# Shaping a minibinder for a Streptomyces VOC family protein

The target is a Streptomyces protein of the vicinal oxygen chelate (VOC) family. The binding site is a largely hydrophobic sheet with an exposed strand edge, bordered by loops and helices.

Target sequence: MEFPFGQPIDAVIQFAYTVPDLAAEMRWWTDELGVGPWFVSDRIGGEGSTYRGEPGRAEFALALAFSGHTMVELIQTLDDEPSIYKEAYERHGYGFHHVAKAVPNVTGAWRASLDWDGTRPLRDFAELLPA

Starting minibinder, 84 residues: KKVKMLDKSGIDTFEEGLTHKELAEKLQEMVESGEISRETAMKQAAALFELLSRNYGDDPDEEFEEALQQLTEAAAPFFPKPSQ

Folding the sequences together gives this model.
Amino acid sequence: MEFPFGQPIDAVIQFAYTVPDLAAEMRWWTDELGVGPWFVSDRIGGEGSTYRGEPGRAEFALALAFSGHTMVELIQTLDDEPSIYKEAYERHGYGFHHVAKAVPNVTGAWRASLDWDGTRPLRDFAELLPA
Amino acid sequence: KKVKMLDKSGIDTFEEGLTHKELAEKLQEMVESGEISRETAMKQAAALFELLSRNYGDDPDEEFEEALQQLTEAAAPFFPKPSQ
């Protein structure tokens, strides 16, 4: 199967969290849960990004690591610009933000994202892991 | 764009990172030395593909296409060949 790198179609493939201090949170997940190694991008977003269909400005640092077959994503906002992460912070503070599910269509891939109570989708990127 | 790889004990600093291609090549070295399994390297390569997608965002350009090609070539040894 194509996402068969251990992640079947229609599976939850990611849990994502917003955090106030990326390095501290990675350390907690590592020390307490044994999650790692981490792959980190120090700054993404900004010019060229979108936010609810409009040009976005917000910048983020993020870290990815596998916990078994599921990826953990930690997201730290780097400024005060509007973003879906700021929206979540206003509703619930830091913590669980969304899940991602694998989908079959590579070019039109779309991930369903659910907020922390699981009742309302949060829009995230329409992404697929490469086949 | 650059990506850092931190082991389970090394979250002390965000040093200058490596490109996605360079990290995939590092993973290959670790597989060859026995530090990690091929299965583990495949999972880490999947994380690199995710980061690449996130780093170039909503409007892929020539830089993205080049980086994607480079990562794909560097990561190819980790993936099963029969099901492309």
């Amino acid at each position: 199967m194509e996402f068969p790198f251990g992640q079947p179609i229609d599976a939850v493939i990611q849990f994502a969290y917003t955090v106030p201090d990326l390095a501290a949170e990675m350390r907690w997940w590592t020390d307490e849960l044994g999650v790692g190694p981490w792959f980190v991008s120090d700054r993404i977003g900004g010019e060229g990004s979108t936010y609810r269909g409009e040009p976005g400005r917000a910048e983020f640092a993020l870290a990815l690591a596998f916990s078994g077959h599921t990826m953990v994503e930690l997201i730290q906002t780097l400024d005060d610009e509007p973003s879906i992460y700021k929206e979540a912070y206003e509703r619930h503070g830091y913590g669980f933000h969304h899940v991602a599910k694998a989908v079959p269509n590579v070019t039109g891939a779309w991930r369903a994202s659910l907020d922390w109570d699981g009742t309302r989708p949060l829009r995230d990127f329409a992404e697929l892991l490469p086949a | 764009k650059k990506v850092k790889m931190l082991d389970k004990s090394g979250i002390d600093t965000f040093e200058e990172g490596l490109t996605h291609k360079e990290l995939a090549e590092k993973l290959q070295e670790m597989v060859e030395s026995g530090e990690i399994s091929r299965e583990t390297a495949m999972k880490q390569a999947a994380a690199l593909f995710e980061l690449l997608s996130r780093n170039y965002g909503d409007d892929p350009d020539e830089e993205f296409e080049e980086a994607l090609q480079q990562l794909t070539e560097a990561a190819a040894p980790f993936f099963p060949k029969p099901s492309q």

The binder's first strand pairs with target W38 and V40, while its second helix lies across target F39, L62, L64 and F66. All structures and outcomes here are computed predictions, and none has been confirmed by experiment. Each design edits the incumbent, the best binder so far, and is compared with it.

## 1. V3L

What does V3L do to a binder loop residue that rests against target F39?

The design ranks far lower and is set aside. No reliable binding arrangement emerges, so contacts cannot explain the result, though leucine may fit poorly where the shorter valine sits.

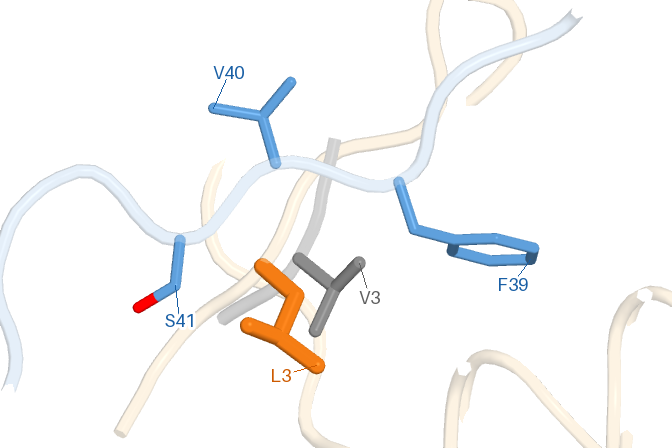
V3L beside target F39, V40 and S41, with the old side chain gray, the new one orange and target residues blue. Here and below, any dashes link polar atoms that lie close in one sampled model; the text follows the consensus of the predictions, so the two can differ.

## 2. N55Q

Binder N55, in the second helix, hydrogen-bonds to target S41. How does N55Q fare?

Predicted affinity increases, and this design becomes the incumbent. Glutamine keeps the hydrogen bond and also packs against target S41 and I44, while binder M5 gains contact with target P37. The extra methylene probably adds packing without sacrificing the polar interaction.

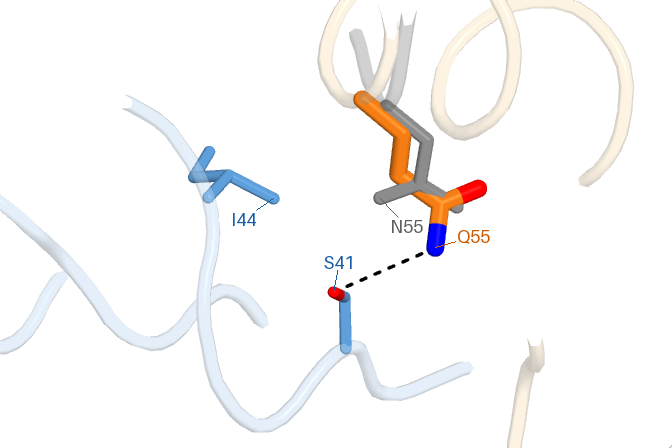
N55Q with target S41 and I44.

## 3. F49V

In the second helix, binder F49 leans on target L128, L129 and P130. What follows from F49V?

The modelled interaction gets weaker, so phenylalanine stays. Valine makes no consistent target contact, the binder shifts, and its M42 loses target P4. A small, beta-branched side chain probably fills this space less well and is less suited to a helix.

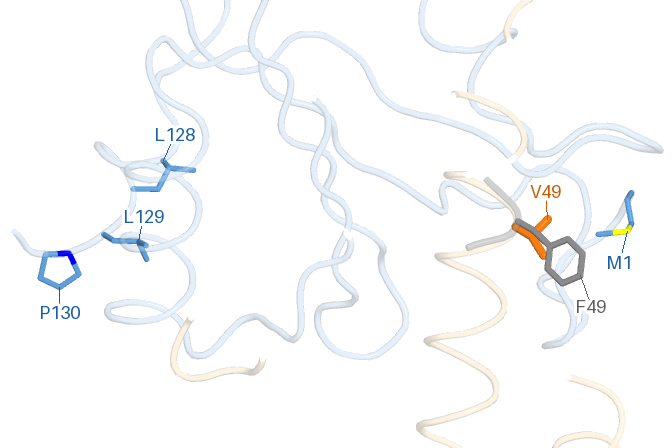
F49V near target L128, L129 and P130.

## 4. A46L

Binder A46 faces target F5 and F66 from the second helix. What is the effect of A46L?

This design is superior by the score and takes over as incumbent. Leucine retains those contacts and reaches target F3, and binder K43 gains a hydrogen bond to target H69. The larger hydrophobic side chain likely fills an aromatic hollow that alanine leaves partly empty.

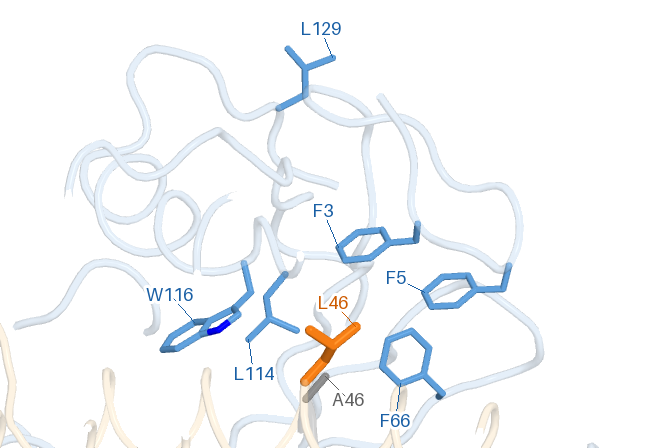
A46L among target F3, F5 and F66.

## 5. S53F

What happens with S53F, at a second-helix position without regular target contact?

Predicted affinity decreases sharply, and the edit is dropped. Phenylalanine meets target W110, and binder R54 no longer lies near the like-charged target R123. Neither change explains the loss, although the ring may crowd this edge of the site.

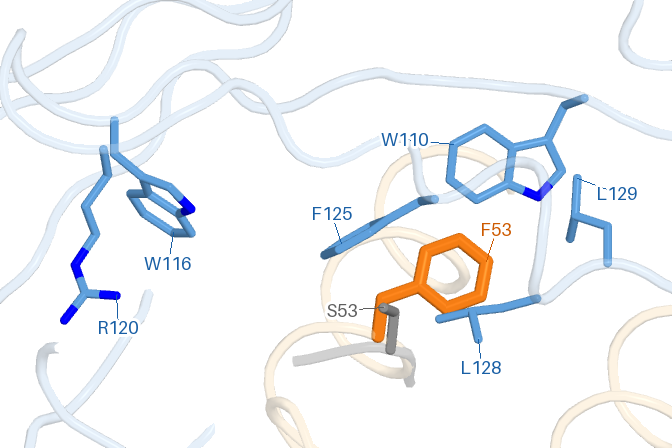
S53F near target W110, W116 and F125.

## 6. R54V

Binder R54, in the second helix, forms a salt bridge with target E73 and a hydrogen bond with Y85. It also touches target I44, L62 and the positively charged R123. How does R54V compare?

It ranks about level with the incumbent, which stays. The binder repositions, and valine touches only target I44. The polar bonds thus seem dispensable, perhaps because removing arginine also relieves charge repulsion.

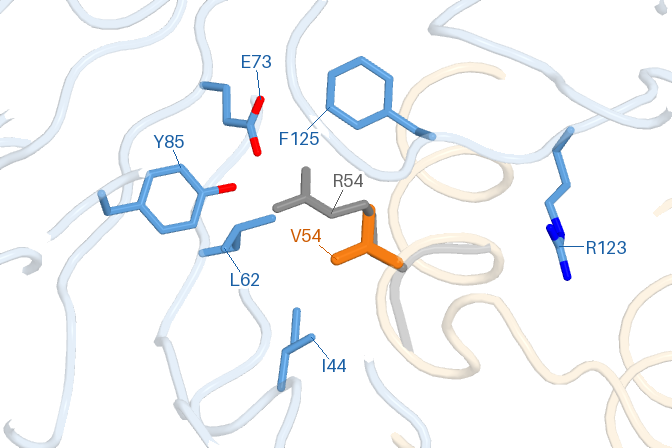
R54V with target I44, L62, E73, Y85 and R123.

## 7. F49Y

In the current incumbent, binder F49 has no persistent target partner. What does F49Y bring?

The modelled interaction is essentially unchanged, and the edit is not kept. Tyrosine finds no lasting partner either, while binder R54 is no longer close to target R123. Set against valine, this suggests that retaining the ring matters more than adding a hydroxyl.

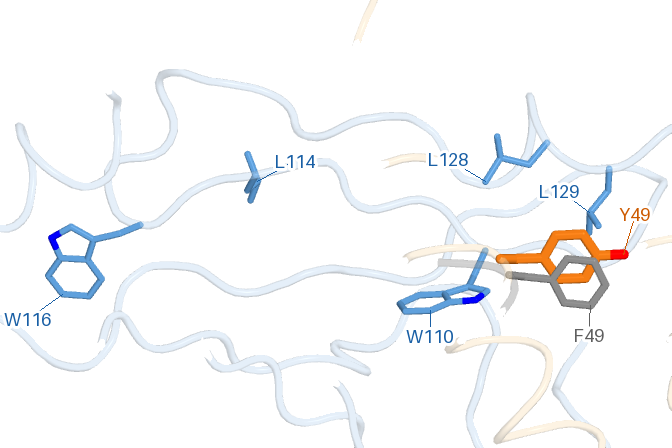
F49Y near target W110, L128 and L129.

## 8. K4Y

Binder K4, in the first strand, makes a backbone hydrogen bond with target V40 and a salt bridge with D42. Where does K4Y rank?

It roughly ties, leaving the incumbent in place. Tyrosine gives up the salt bridge but keeps the backbone bond and lies against target V40 and D42. Strand pairing probably matters more than charge, or the added packing compensates.

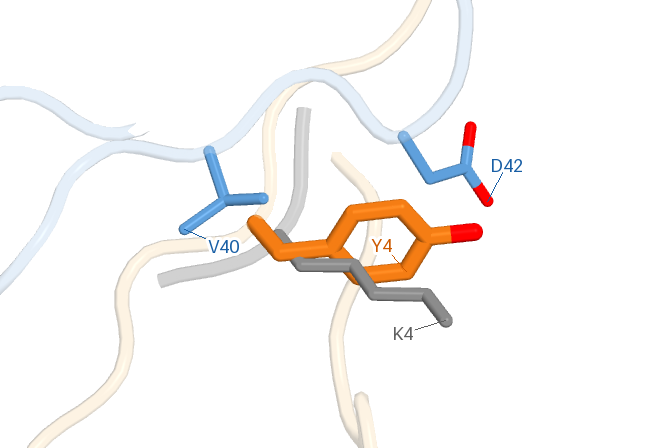
K4Y beside target V40 and D42.

## 9. S53W

Binder S53 still makes no regular target contact from its helix. What comes of S53W?

The design is far inferior by the score, and serine remains. Tryptophan reaches target L129, but as with phenylalanine, a new contact accompanies a large loss. Bulky aromatics may be hard to accommodate beside the target's C-terminal stretch.

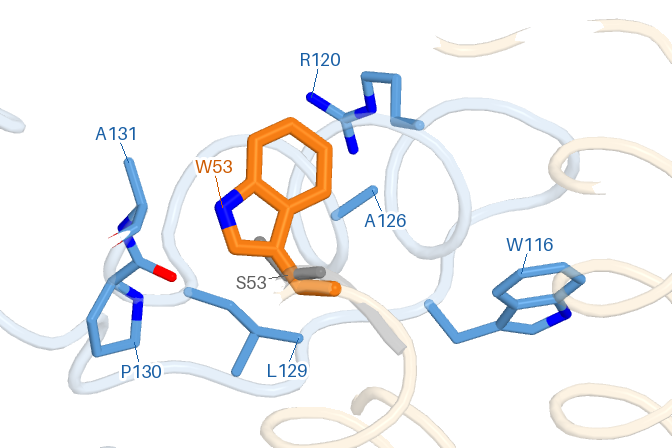
S53W near target W116, L129 and P130.

## 10. M5E

From the first strand, binder M5 lies against target P37 and F39. What does M5E do?

The modelled interaction gets much weaker, and the edit is discarded. The binder can no longer be placed with confidence. A plausible cause is the cost of burying a negative charge against a nonpolar patch.

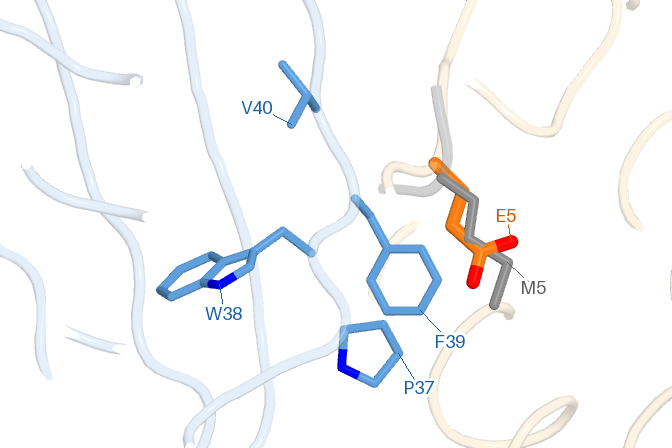
M5E with target P37, W38, F39 and V40.

## 11. K8Y

Binder loop residue K8 touches target T30 and G36 and hydrogen-bonds to the backbone of target G34. How does K8Y perform?

It ranks far lower, so lysine stays. Tyrosine holds only target G36, and the binder shifts. Binder A47 gains target F66, but binder M42 loses target P4 and F5, and binder K43 also loses F5. The rigid ring may disturb how the whole binder sits.

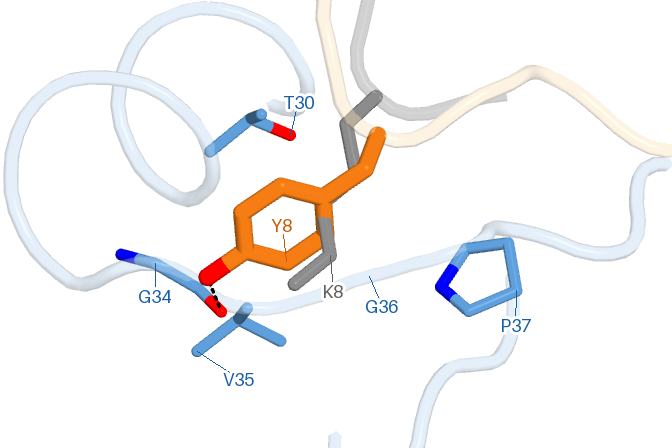
K8Y near target T30, G34 and G36.

## 12. K8R

What if the same lysine, touching target T30, G34 and G36, undergoes K8R?

Predicted affinity holds about steady, and the incumbent stands. Arginine keeps only target T30, while binder D58 gains a hydrogen bond to the backbone of target T50. The G34 bond appears optional, and a flexible, positive side chain seems to suit this loop.

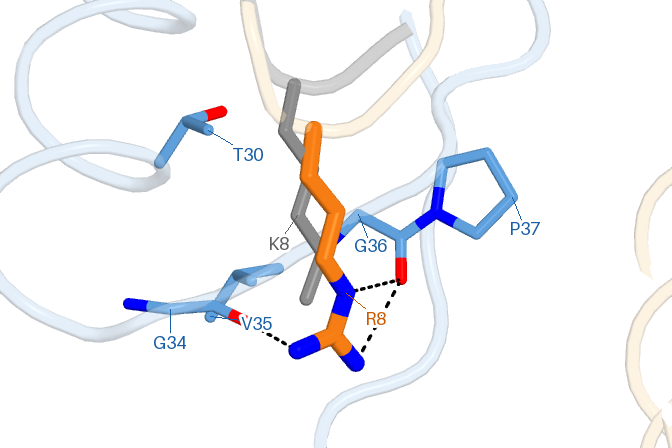
K8R near target T30, G34 and G36.

## 13. R54G

Binder R54 bonds to target E73 and Y85 and contacts I44, L62 and R123. What results from R54G?

Predicted affinity decreases greatly, and arginine is retained. Glycine only grazes target I44, though binder E50 picks up target M71. Since valine also loses the polar bonds without a penalty, the likelier causes are lost packing on I44 and glycine's tendency to loosen a helix.

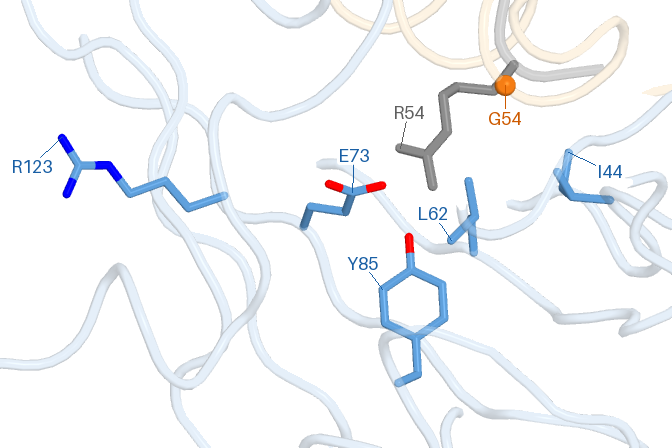
R54G with target I44, L62, E73 and Y85.

## 14. D7I

Binder D7, in the loop after the first strand, just brushes target P37. How does D7I turn out?

The design is markedly inferior by the score and goes no further. Isoleucine scarcely reaches P37 either, and the binder moves. Its L6, L27 and E50 gain target W38, F39 and M71 respectively, while its M42 loses target P4 and its K43 loses the bond to target H69. Local contacts offer no explanation, but aspartate may help shape the loop.

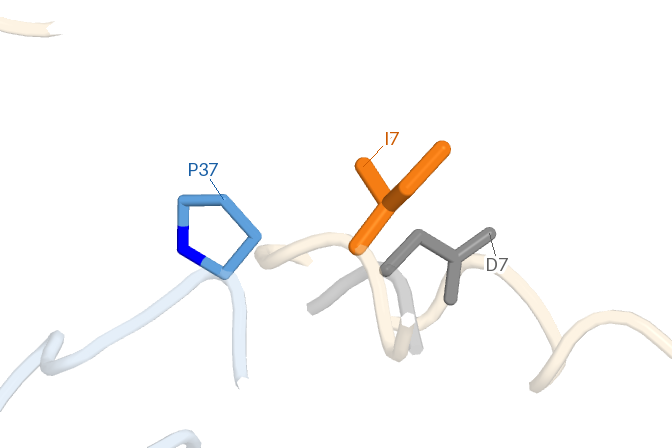
D7I beside target P37.

## 15. F79L

Binder F79 sits in the C-terminal loop without a lasting target contact. What does F79L change?

The modelled interaction gets weaker, so the edit is left behind. Leucine does touch target L129, which fails to account for the decline. The ring may instead support the binder's own fold.

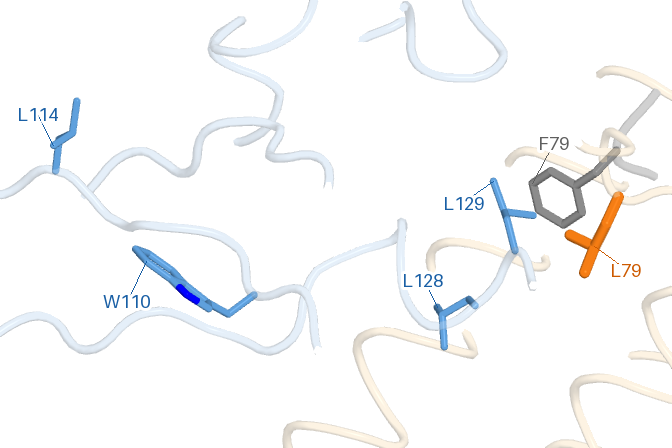
F79L near target W110, L128 and L129.

## 16. T72G

What about T72G, at a third-helix position that does not consistently meet the target?

The design is comparable by the score, and threonine stays. Glycine has no regular target contact either, so this position probably contributes little to the interface.

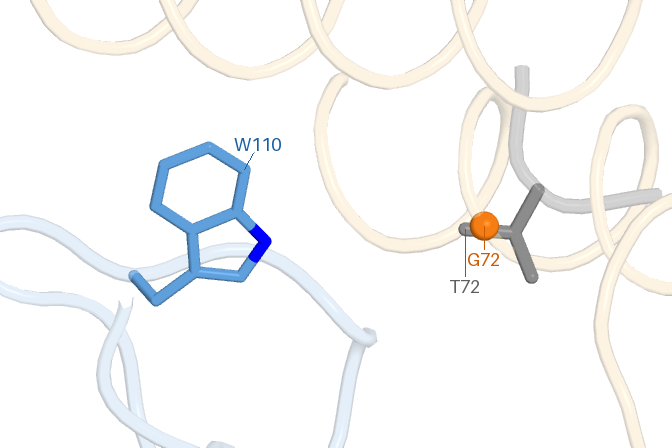
T72G with target W110.

## 17. M42R

Binder M42, in the second helix, rests on target P4 and F5. How does M42R fare?

The design ranks higher and becomes the incumbent. Arginine keeps the F5 contact, forms a salt bridge with target E2 and hydrogen-bonds to the backbone of P4. Binder A45 and F49 now meet target F5, and binder F79 meets P4, although binder K43 loses target F5 and its hydrogen bonds to G68 and H69. Arginine's long stem and charged tip likely help secure the target's N-terminal loop.

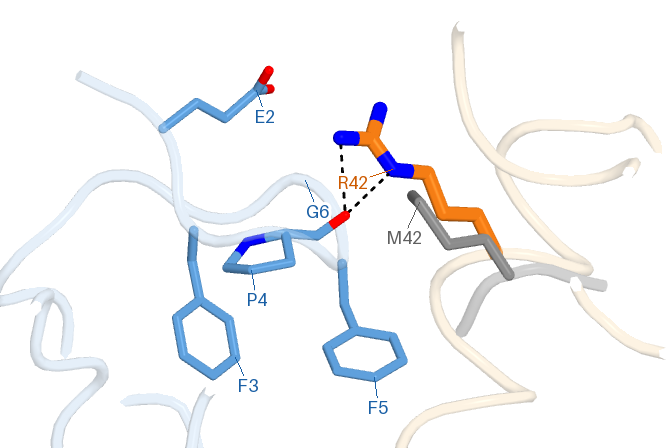
M42R beside target E2, P4 and F5.

## 18. E50D

In the second helix, binder E50 hydrogen-bonds to target Q14, touches L64 and lies near the like-charged E73. What does E50D do?

Predicted affinity barely moves, and the incumbent is kept. Aspartate retains target L64 but loses both the hydrogen bond and the close approach to E73. Those effects may cancel.

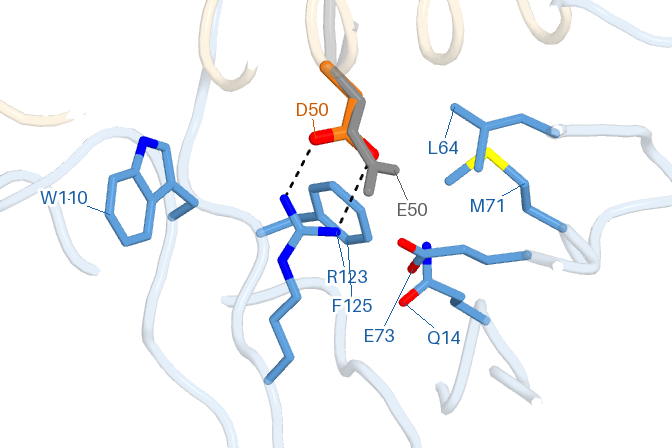
E50D with target Q14, L64 and E73.

## 19. F49L

Binder F49 now nestles against target F5 and W110. What follows from F49L?

The modelled interaction gets far weaker, and phenylalanine remains. Leucine makes no sustained target contact. Binder R42 loses its salt bridge to target E2, and binder A45 and A47 lose target F5 and L64 respectively, despite new contacts from binder L23, K43 and Q44. Together with the valine and tyrosine designs, this suggests that an aromatic ring helps organize this region.

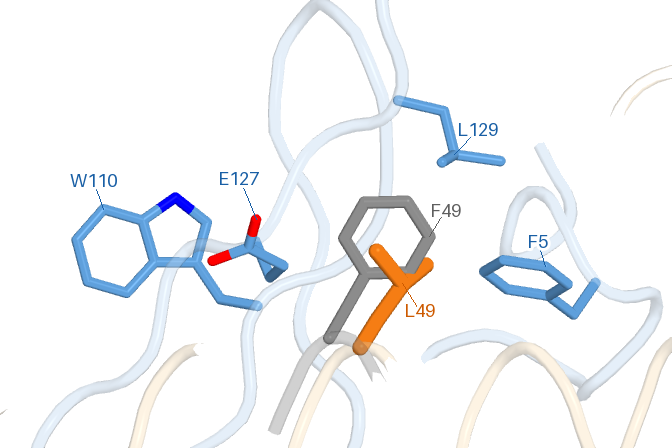
F49L near target F5 and W110.

## What does this target want from a binder?

The best design carries N55Q, A46L and M42R, and it ranks far higher than the start.

Final sequence: KKVKMLDKSGIDTFEEGLTHKELAEKLQEMVESGEISRETARKQALALFELLSRQYGDDPDEEFEEALQQLTEAAAPFFPKPSQ

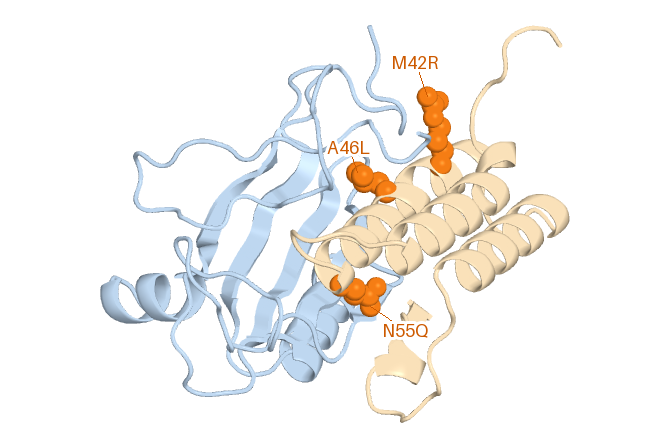
The final complex, with the target pale blue, the binder pale orange and the side chains that differ from the start as orange spheres.

The predictions favor a binder that pairs a strand with the target's sheet and lays a helix across its hydrophobic face. Binder positions 4 and 6 supply backbone bonds, with lysine or tyrosine accepted at 4. Binder V3 and M5 cover target F39, as do A47, L48 and L51, which are not varied here.

Along the binder's helix, the predictions favor leucine at 46 among the target's aromatics and an aromatic ring at 49. At either end they favor long polar side chains that both pack and bond: arginine at 42 and glutamine at 55. Position 54 appears to need a side chain that reaches target I44, while 50 accepts either acidic residue.

The binder edits to avoid, by these predictions, are leucine at 3 or 79, glutamate at 5, isoleucine at 7, tyrosine at 8, valine or leucine at 49, large aromatics at 53 and glycine at 54.